# A nanobody against a lactococcin 972 family bacteriocin

The surface that the binder covers combines β-strands and loops of the target, a lactococcin 972 family bacteriocin from *Agathobacter rectalis*. The binder is a 117-residue nanobody. All structures and binding effects described here are computed, not measured.

Target sequence: MMGLKGKLGTALLSASMLGMLIGTPVQAASSVSGKINSSTCSGSVSYAYAPGGACNGIQAKTIFGNGGTLKVKATVYYKVNGKSYTNQASDSSRGGGVSAIARNKDFGNVYGGTGWHYIKSGAYTWENNTKIGTTW

Starting binder: EVQLVESGGGLVQPGGSLRLSCVGSGRTSSIDGWGWYRQAPGQEPEFLARISRSGITQYADSVKGRFTISRDLAKSTVYLQMDYLKPEDTAVYYCNAFIDGSVKDAWGQGTQVTVSS

Predicted starting complex, target first:
Amino acid sequence: MMGLKGKLGTALLSASMLGMLIGTPVQAASSVSGKINSSTCSGSVSYAYAPGGACNGIQAKTIFGNGGTLKVKATVYYKVNGKSYTNQASDSSRGGGVSAIARNKDFGNVYGGTGWHYIKSGAYTWENNTKIGTTW
Amino acid sequence: EVQLVESGGGLVQPGGSLRLSCVGSGRTSSIDGWGWYRQAPGQEPEFLARISRSGITQYADSVKGRFTISRDLAKSTVYLQMDYLKPEDTAVYYCNAFIDGSVKDAWGQGTQVTVSS
């Protein structure tokens, strides 16, 4: 669970033939995209907000319009009284998209988050990570 | 899933008090916290107060000292005690609940509070 426990220092491609080439120093971004059989897929991570503007979590999304098995895991990094904590949420879908929101507890101050994104469509797989803010 | 129902609104004179209630039903054990908001016609919703499951509270500056949020976990109920009410407090008051693992908060239907002589 590399992108869920710490700093995201690389973009990861896995489970496809291109995933066998992972080892490049590609930094994770707040969104990533790719192709499965010439169709675009993507993952993203963003701050979630309550009405009135307070950040109340980290949302991650996995999108592939042609569908398949889509999975997502969001991790939120937050502080309560100066101490750092994390929380996670995940979901899966057979449709064209899936999202999850990891919530900061006790109204802690969110300082970052990550997304893990997975798509299996037929014989193809796509897996990647996203990052926003500070994840350490 | 979680349903929320507000009650306790009404007409009150300036300087008066009201206590709003928000009763939750359904999967209330998944609630991590509750909030109160208000919205006057033509305005954006205004945050008022929130309370976590562990009891930590936060208040908007505009109501600090006059409004008190509390909750009763056994009754799945959150309250907003509103004291020293002013005409400017006139609005529809909404509660919401933060649901662990959900992309959506639960929201009540709202209850009208009118402060007028």

Numbering runs sequentially along each chain and follows no antibody scheme. Initially, the binder's CDR2 meets target D106 and F107, its CDR3 runs along target S99 to R103 and reaches K105 and F107, and its framework touches target P51.

## Step 1: R50->V

With R50->V, the binder's predicted hold on the target loosens. Binder R50, in CDR2, packs against target F107, whereas the valine variant yields no reliable pose. A short, branched side chain may be unable to reach the ring. The starting design remains the running best.

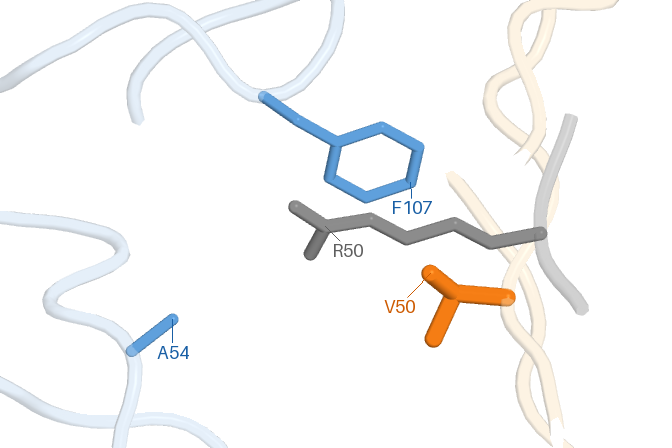
R50->V near target A54 and F107, with the old side chain gray, the new one orange and target residues blue. The close-ups each come from a single predicted structure, whose polar contacts are dashed; the text follows the consensus of the predictions, so the two can differ.

## Step 2: R50->V + I56->K

Modeled together, R50->V + I56->K appear to impair binding. Binder I56, also in CDR2, originally rests against target D106. Lysine could in principle pair with that acid, but the complex cannot be placed with confidence. Since R50->V is unfavorable alone, lysine's own effect is unclear, and neither mutation is kept.

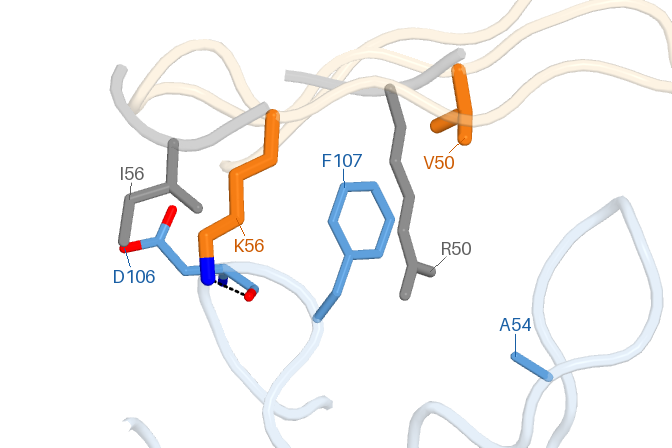
R50->V + I56->K near target A54, D106 and F107.

## Step 3: D100->E

For D100->E, the predicted effect on binding is about neutral. The longer acid in CDR3 preserves the salt bridge to target K105 and adds a hydrogen bond to target N87. The extra bond brings no evident benefit, so aspartate stays.

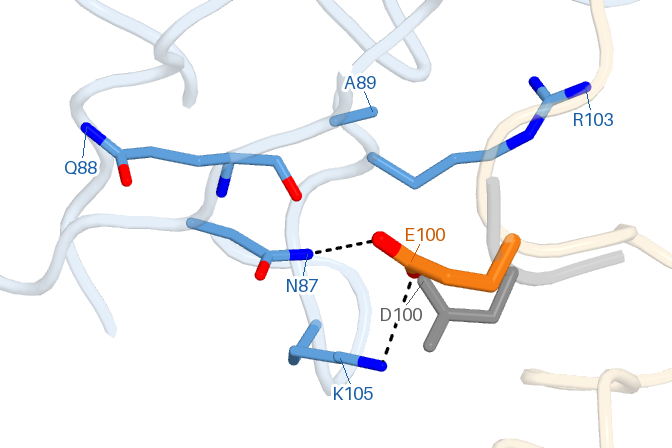
D100->E among target N87, Q88, A89, R103 and K105.

## Step 4: S102->G

On trying S102->G, modeled binding holds roughly steady. Binder S102, in CDR3, hydrogen-bonds through its backbone to target R103, while glycine only grazes target I101 and R103. Binder Y37 also loses its bond to the target P51 backbone. These losses seem to cost little, and the running best is unchanged.

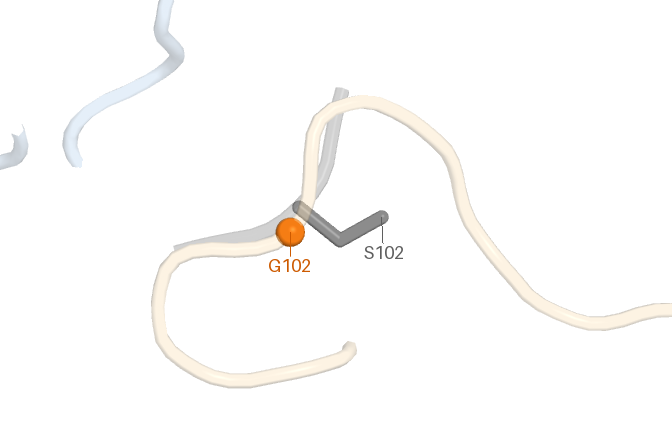
S102->G, with no target residue close enough to be drawn.

## Step 5: F98->W

F98->W gives a binder predicted to be far tighter than the running best. In CDR3, phenylalanine packs against target F107, but the larger indole covers both F107 and R103. Binder D100 gains hydrogen bonds to target N87 and the R103 backbone, and binder G101 pairs backbone to backbone with target I101. Tryptophan plausibly fills the space better and settles the loop. This design becomes the running best.

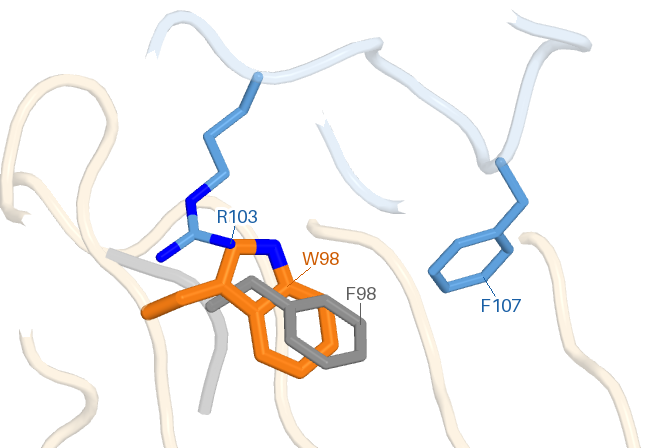
F98->W beside target R103 and F107.

## Step 6: S102->T

The expectation is that S102->T leaves binding essentially unchanged. Threonine retains serine's hydrogen bond to target R103. That bond comes from the binder's backbone, which may explain why an added methyl group matters little. Serine is retained.

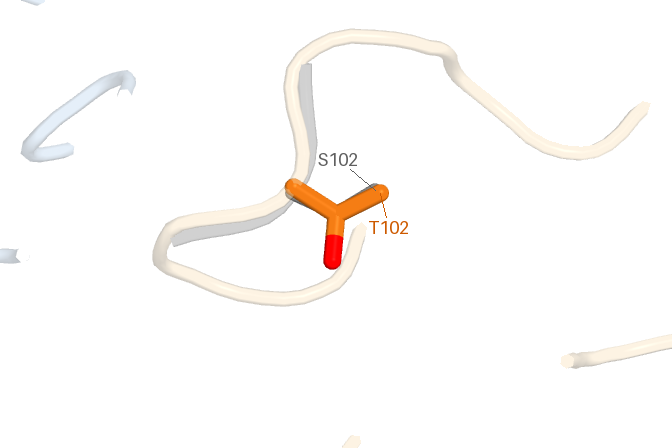
S102->T, with no target residue near enough to appear.

## Step 7: D105->T

With D105->T, the modeled grip on the target weakens sharply. Binder D105, in CDR3, forms a salt bridge with target R103, which neutral threonine scarcely reaches. Binder D100 and G101 lose their bonds to the target backbone, and binder V103 leaves target S99. The charge pair may therefore anchor the whole loop, and the mutation is discarded.

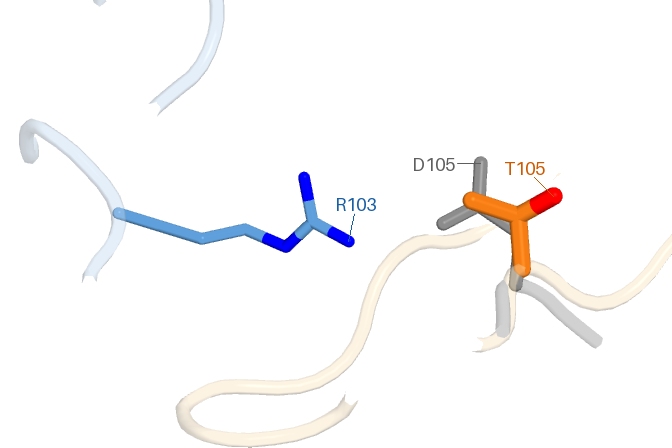
D105->T next to target R103.

## Step 8: R50->N

The next model carries R50->N, which appears to impair binding severely. Arginine's packing on target F107 gives way to an uncertain pose. Polar asparagine fails as nonpolar valine does, suggesting a need for arginine's length or its flat, charged tip, both suited to an aromatic face. Arginine stays.

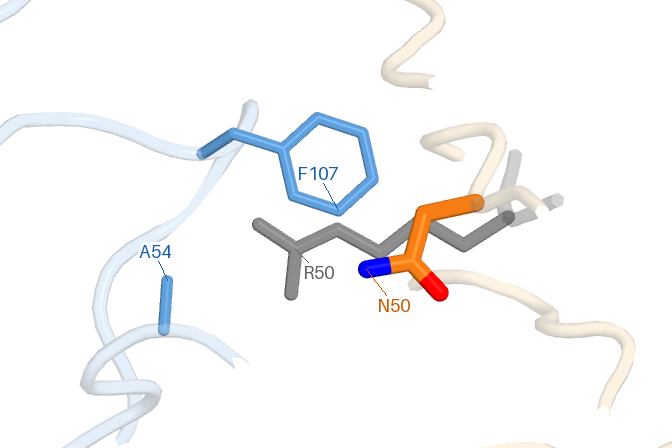
R50->N near target A54 and F107.

## Step 9: Q58->I

The computed outlook for Q58->I is strongly negative. Binder Q58, in CDR2, also lies against target F107, and no dependable pose emerges with isoleucine. Greater hydrophobicity is apparently no substitute for glutamine's reach or polar tip, although the cause is unresolved. Glutamine is kept.

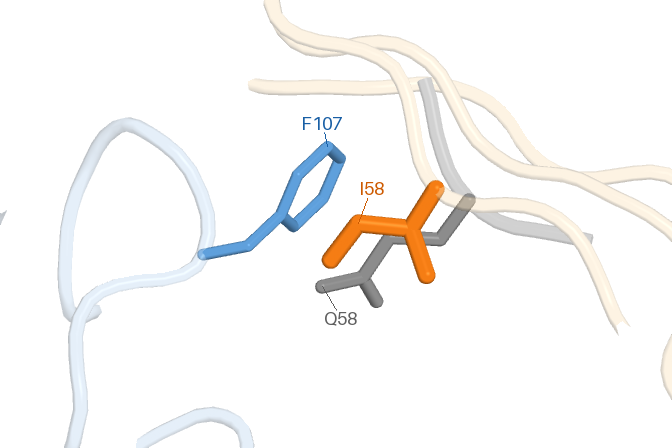
Q58->I beside target F107.

## Step 10: S54->Q

When S54->Q is tried, predicted binding drops. The CDR2 serine hydrogen-bonds to target D106, whereas glutamine merely packs against it, as binder S52 now also does. A short hydroxyl side chain probably fits this carboxylate better than a long amide. The running best stands.

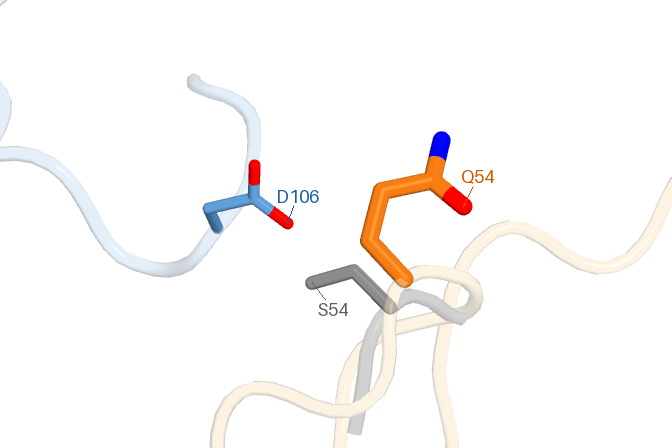
S54->Q beside target D106.

## Step 11: R50->T + G101->H

R50->T + G101->H produces a binder predicted to be far looser than the running best. The mutations replace the arginine on target F107 and the CDR3 glycine whose backbone pairs with target I101, and the resulting pose is unreliable. Histidine might crowd the strand, but the other replacements of binder R50 are unfavorable alone, so blame cannot be assigned. Both mutations are dropped.

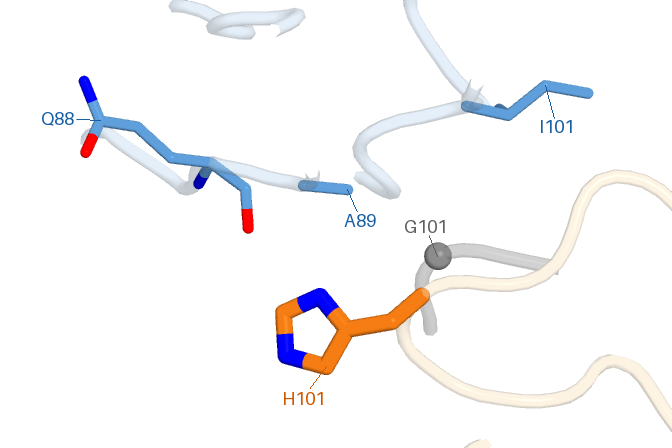
G101->H near target Q88, A89 and I101, with the variant laid onto the earlier design's pose.

## Step 12: S102->E + V103->N

The prediction is that S102->E + V103->N strengthens binding. Binder E102 keeps the backbone bond to target R103. Binder V103, in CDR3, only packs along target S99 to I101, whereas asparagine hydrogen-bonds to S99 and the backbones of S99 and I101, still packs on A100 and I101, and bonds through its own backbone to target R103.

Binder D100 and G101 lose their bonds to the target backbone. An amide suits an exposed strand, though this step alone cannot separate the mutations. Both enter the running best.

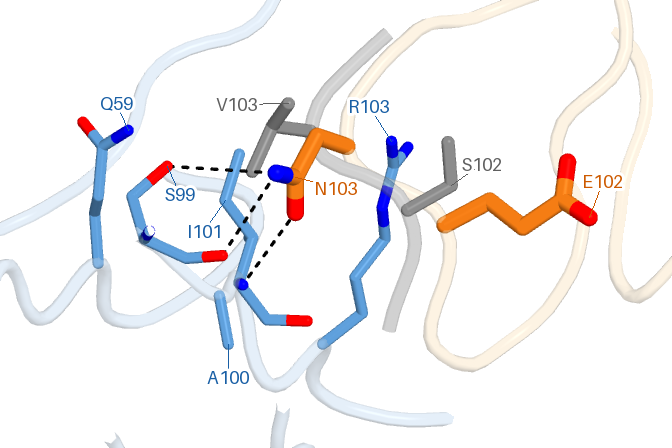
S102->E + V103->N near target Q59, S99, A100, I101 and R103.

## Step 13: N103->V

With the reversion N103->V, the binder's computed hold slackens. Valine still packs on target A100 and I101 but makes none of asparagine's hydrogen bonds. Because binder E102 remains, this comparison isolates a benefit of asparagine, probably from its polar contacts. Binder N103 stays.

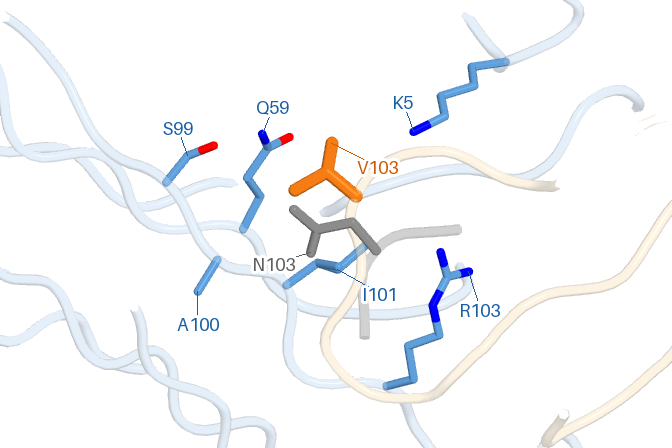
N103->V with target K5, Q59, S99, A100, I101 and R103.

## Step 14: I56->T

In the model, I56->T appears to weaken binding. Isoleucine now spans target D106 and F107, while the smaller threonine touches only F107. Elsewhere, binder P45 meets target P51 and binder R50 bonds to the target C55 backbone, but binder Y37 loses its bond to target P51 and binder N103 its contacts with target I101 and R103. Reduced packing may let the binder shift, and isoleucine is retained.

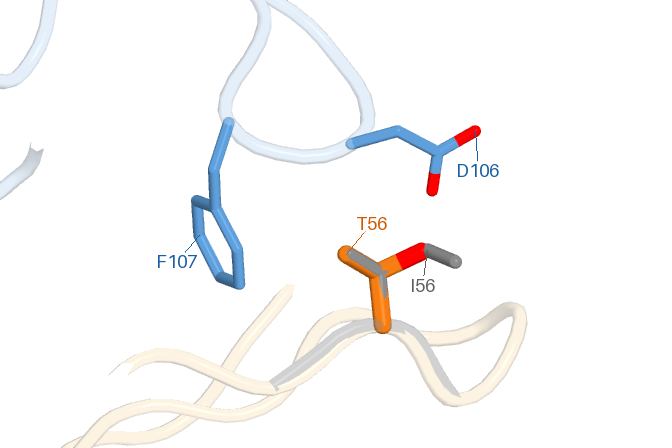
I56->T near target D106 and F107, with the old binder laid onto the new pose.

## Step 15: D100->N

For D100->N, the predicted outlook is positive. Asparagine gives up the salt bridge to target K105 but keeps the bond to target N87, bonds to the backbones of target Q88 and R103, and packs on R103. Binder G101 pairs again with target I101, and binder N103 packs on target S99.

Binder D32 stops packing on target K105, while binder E102 and N103 lose bonds to target R103 and I101, respectively. Unlike aspartate or glutamate, an amide can donate hydrogen bonds to backbone carbonyls, which may outweigh these losses. The mutation joins the running best.

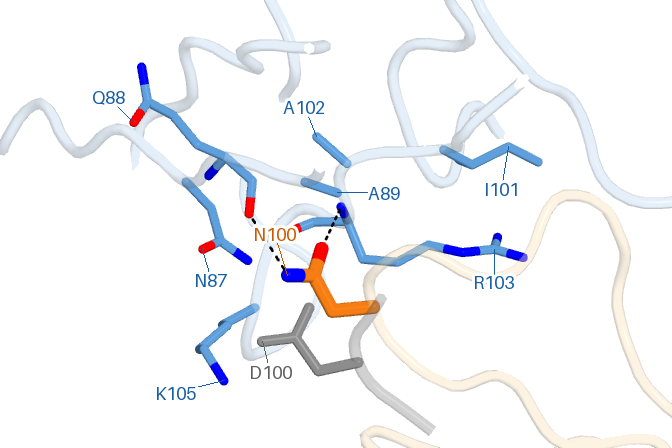
D100->N among target N87, Q88, A89, I101, A102, R103 and K105.

## Step 16: D105->Y

When D105->Y is tried, modeled binding falls steeply. Tyrosine packs on target P51 and R103 and hydrogen-bonds to target N56 and R103, while binder N103 shifts from packing on target S99 to contacting I101. Despite these new contacts, tyrosine, like threonine, lacks the salt bridge to target R103, so charge seems decisive. Aspartate is kept.

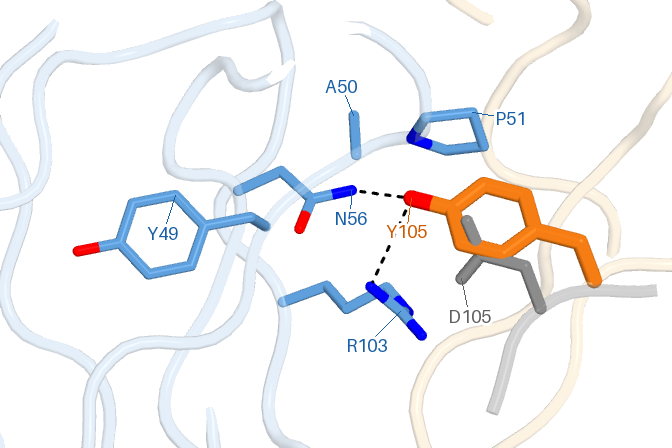
D105->Y near target Y49, A50, P51, N56 and R103.

## What the target wants from a binder

The best design overall carries F98->W + D100->N + S102->E + V103->N. It has a confidently modeled interface and is predicted to bind far better than the starting nanobody.

Final binder: EVQLVESGGGLVQPGGSLRLSCVGSGRTSSIDGWGWYRQAPGQEPEFLARISRSGITQYADSVKGRFTISRDLAKSTVYLQMDYLKPEDTAVYYCNAWINGENKDAWGQGTQVTVSS

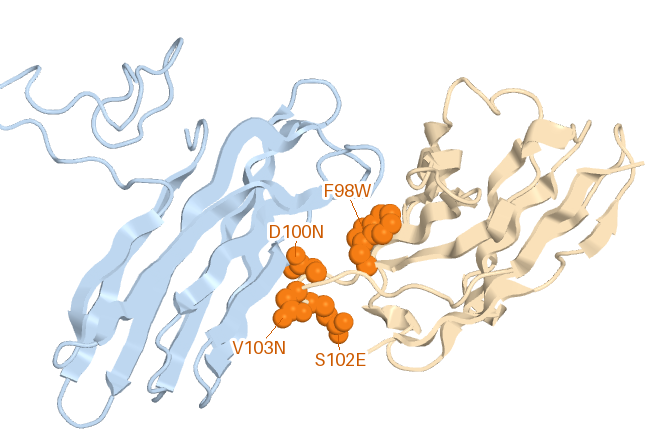
The final complex, with the target pale blue, the binder pale orange and the side chains that differ from the start as orange spheres.

The predictions favor an interface built around target F107 and R103. Binder R50, I56 and Q58 surround F107, a large aromatic at binder 98 spans both residues, and an acid at binder 105 pairs with R103. Target D106 suits small hydroxyl partners, binder S52 and S54. Along the target's strands, amides are favored at binder 100 and 103, with G101 supplying backbone pairing. Framework Y37 and W107, never varied, cover target P51, and binder 102 appears tolerant.

The models argue against shortening binder R50, shrinking I56, lengthening S54, placing isoleucine at 58 or removing the charge at 105, even in exchange for additional contacts.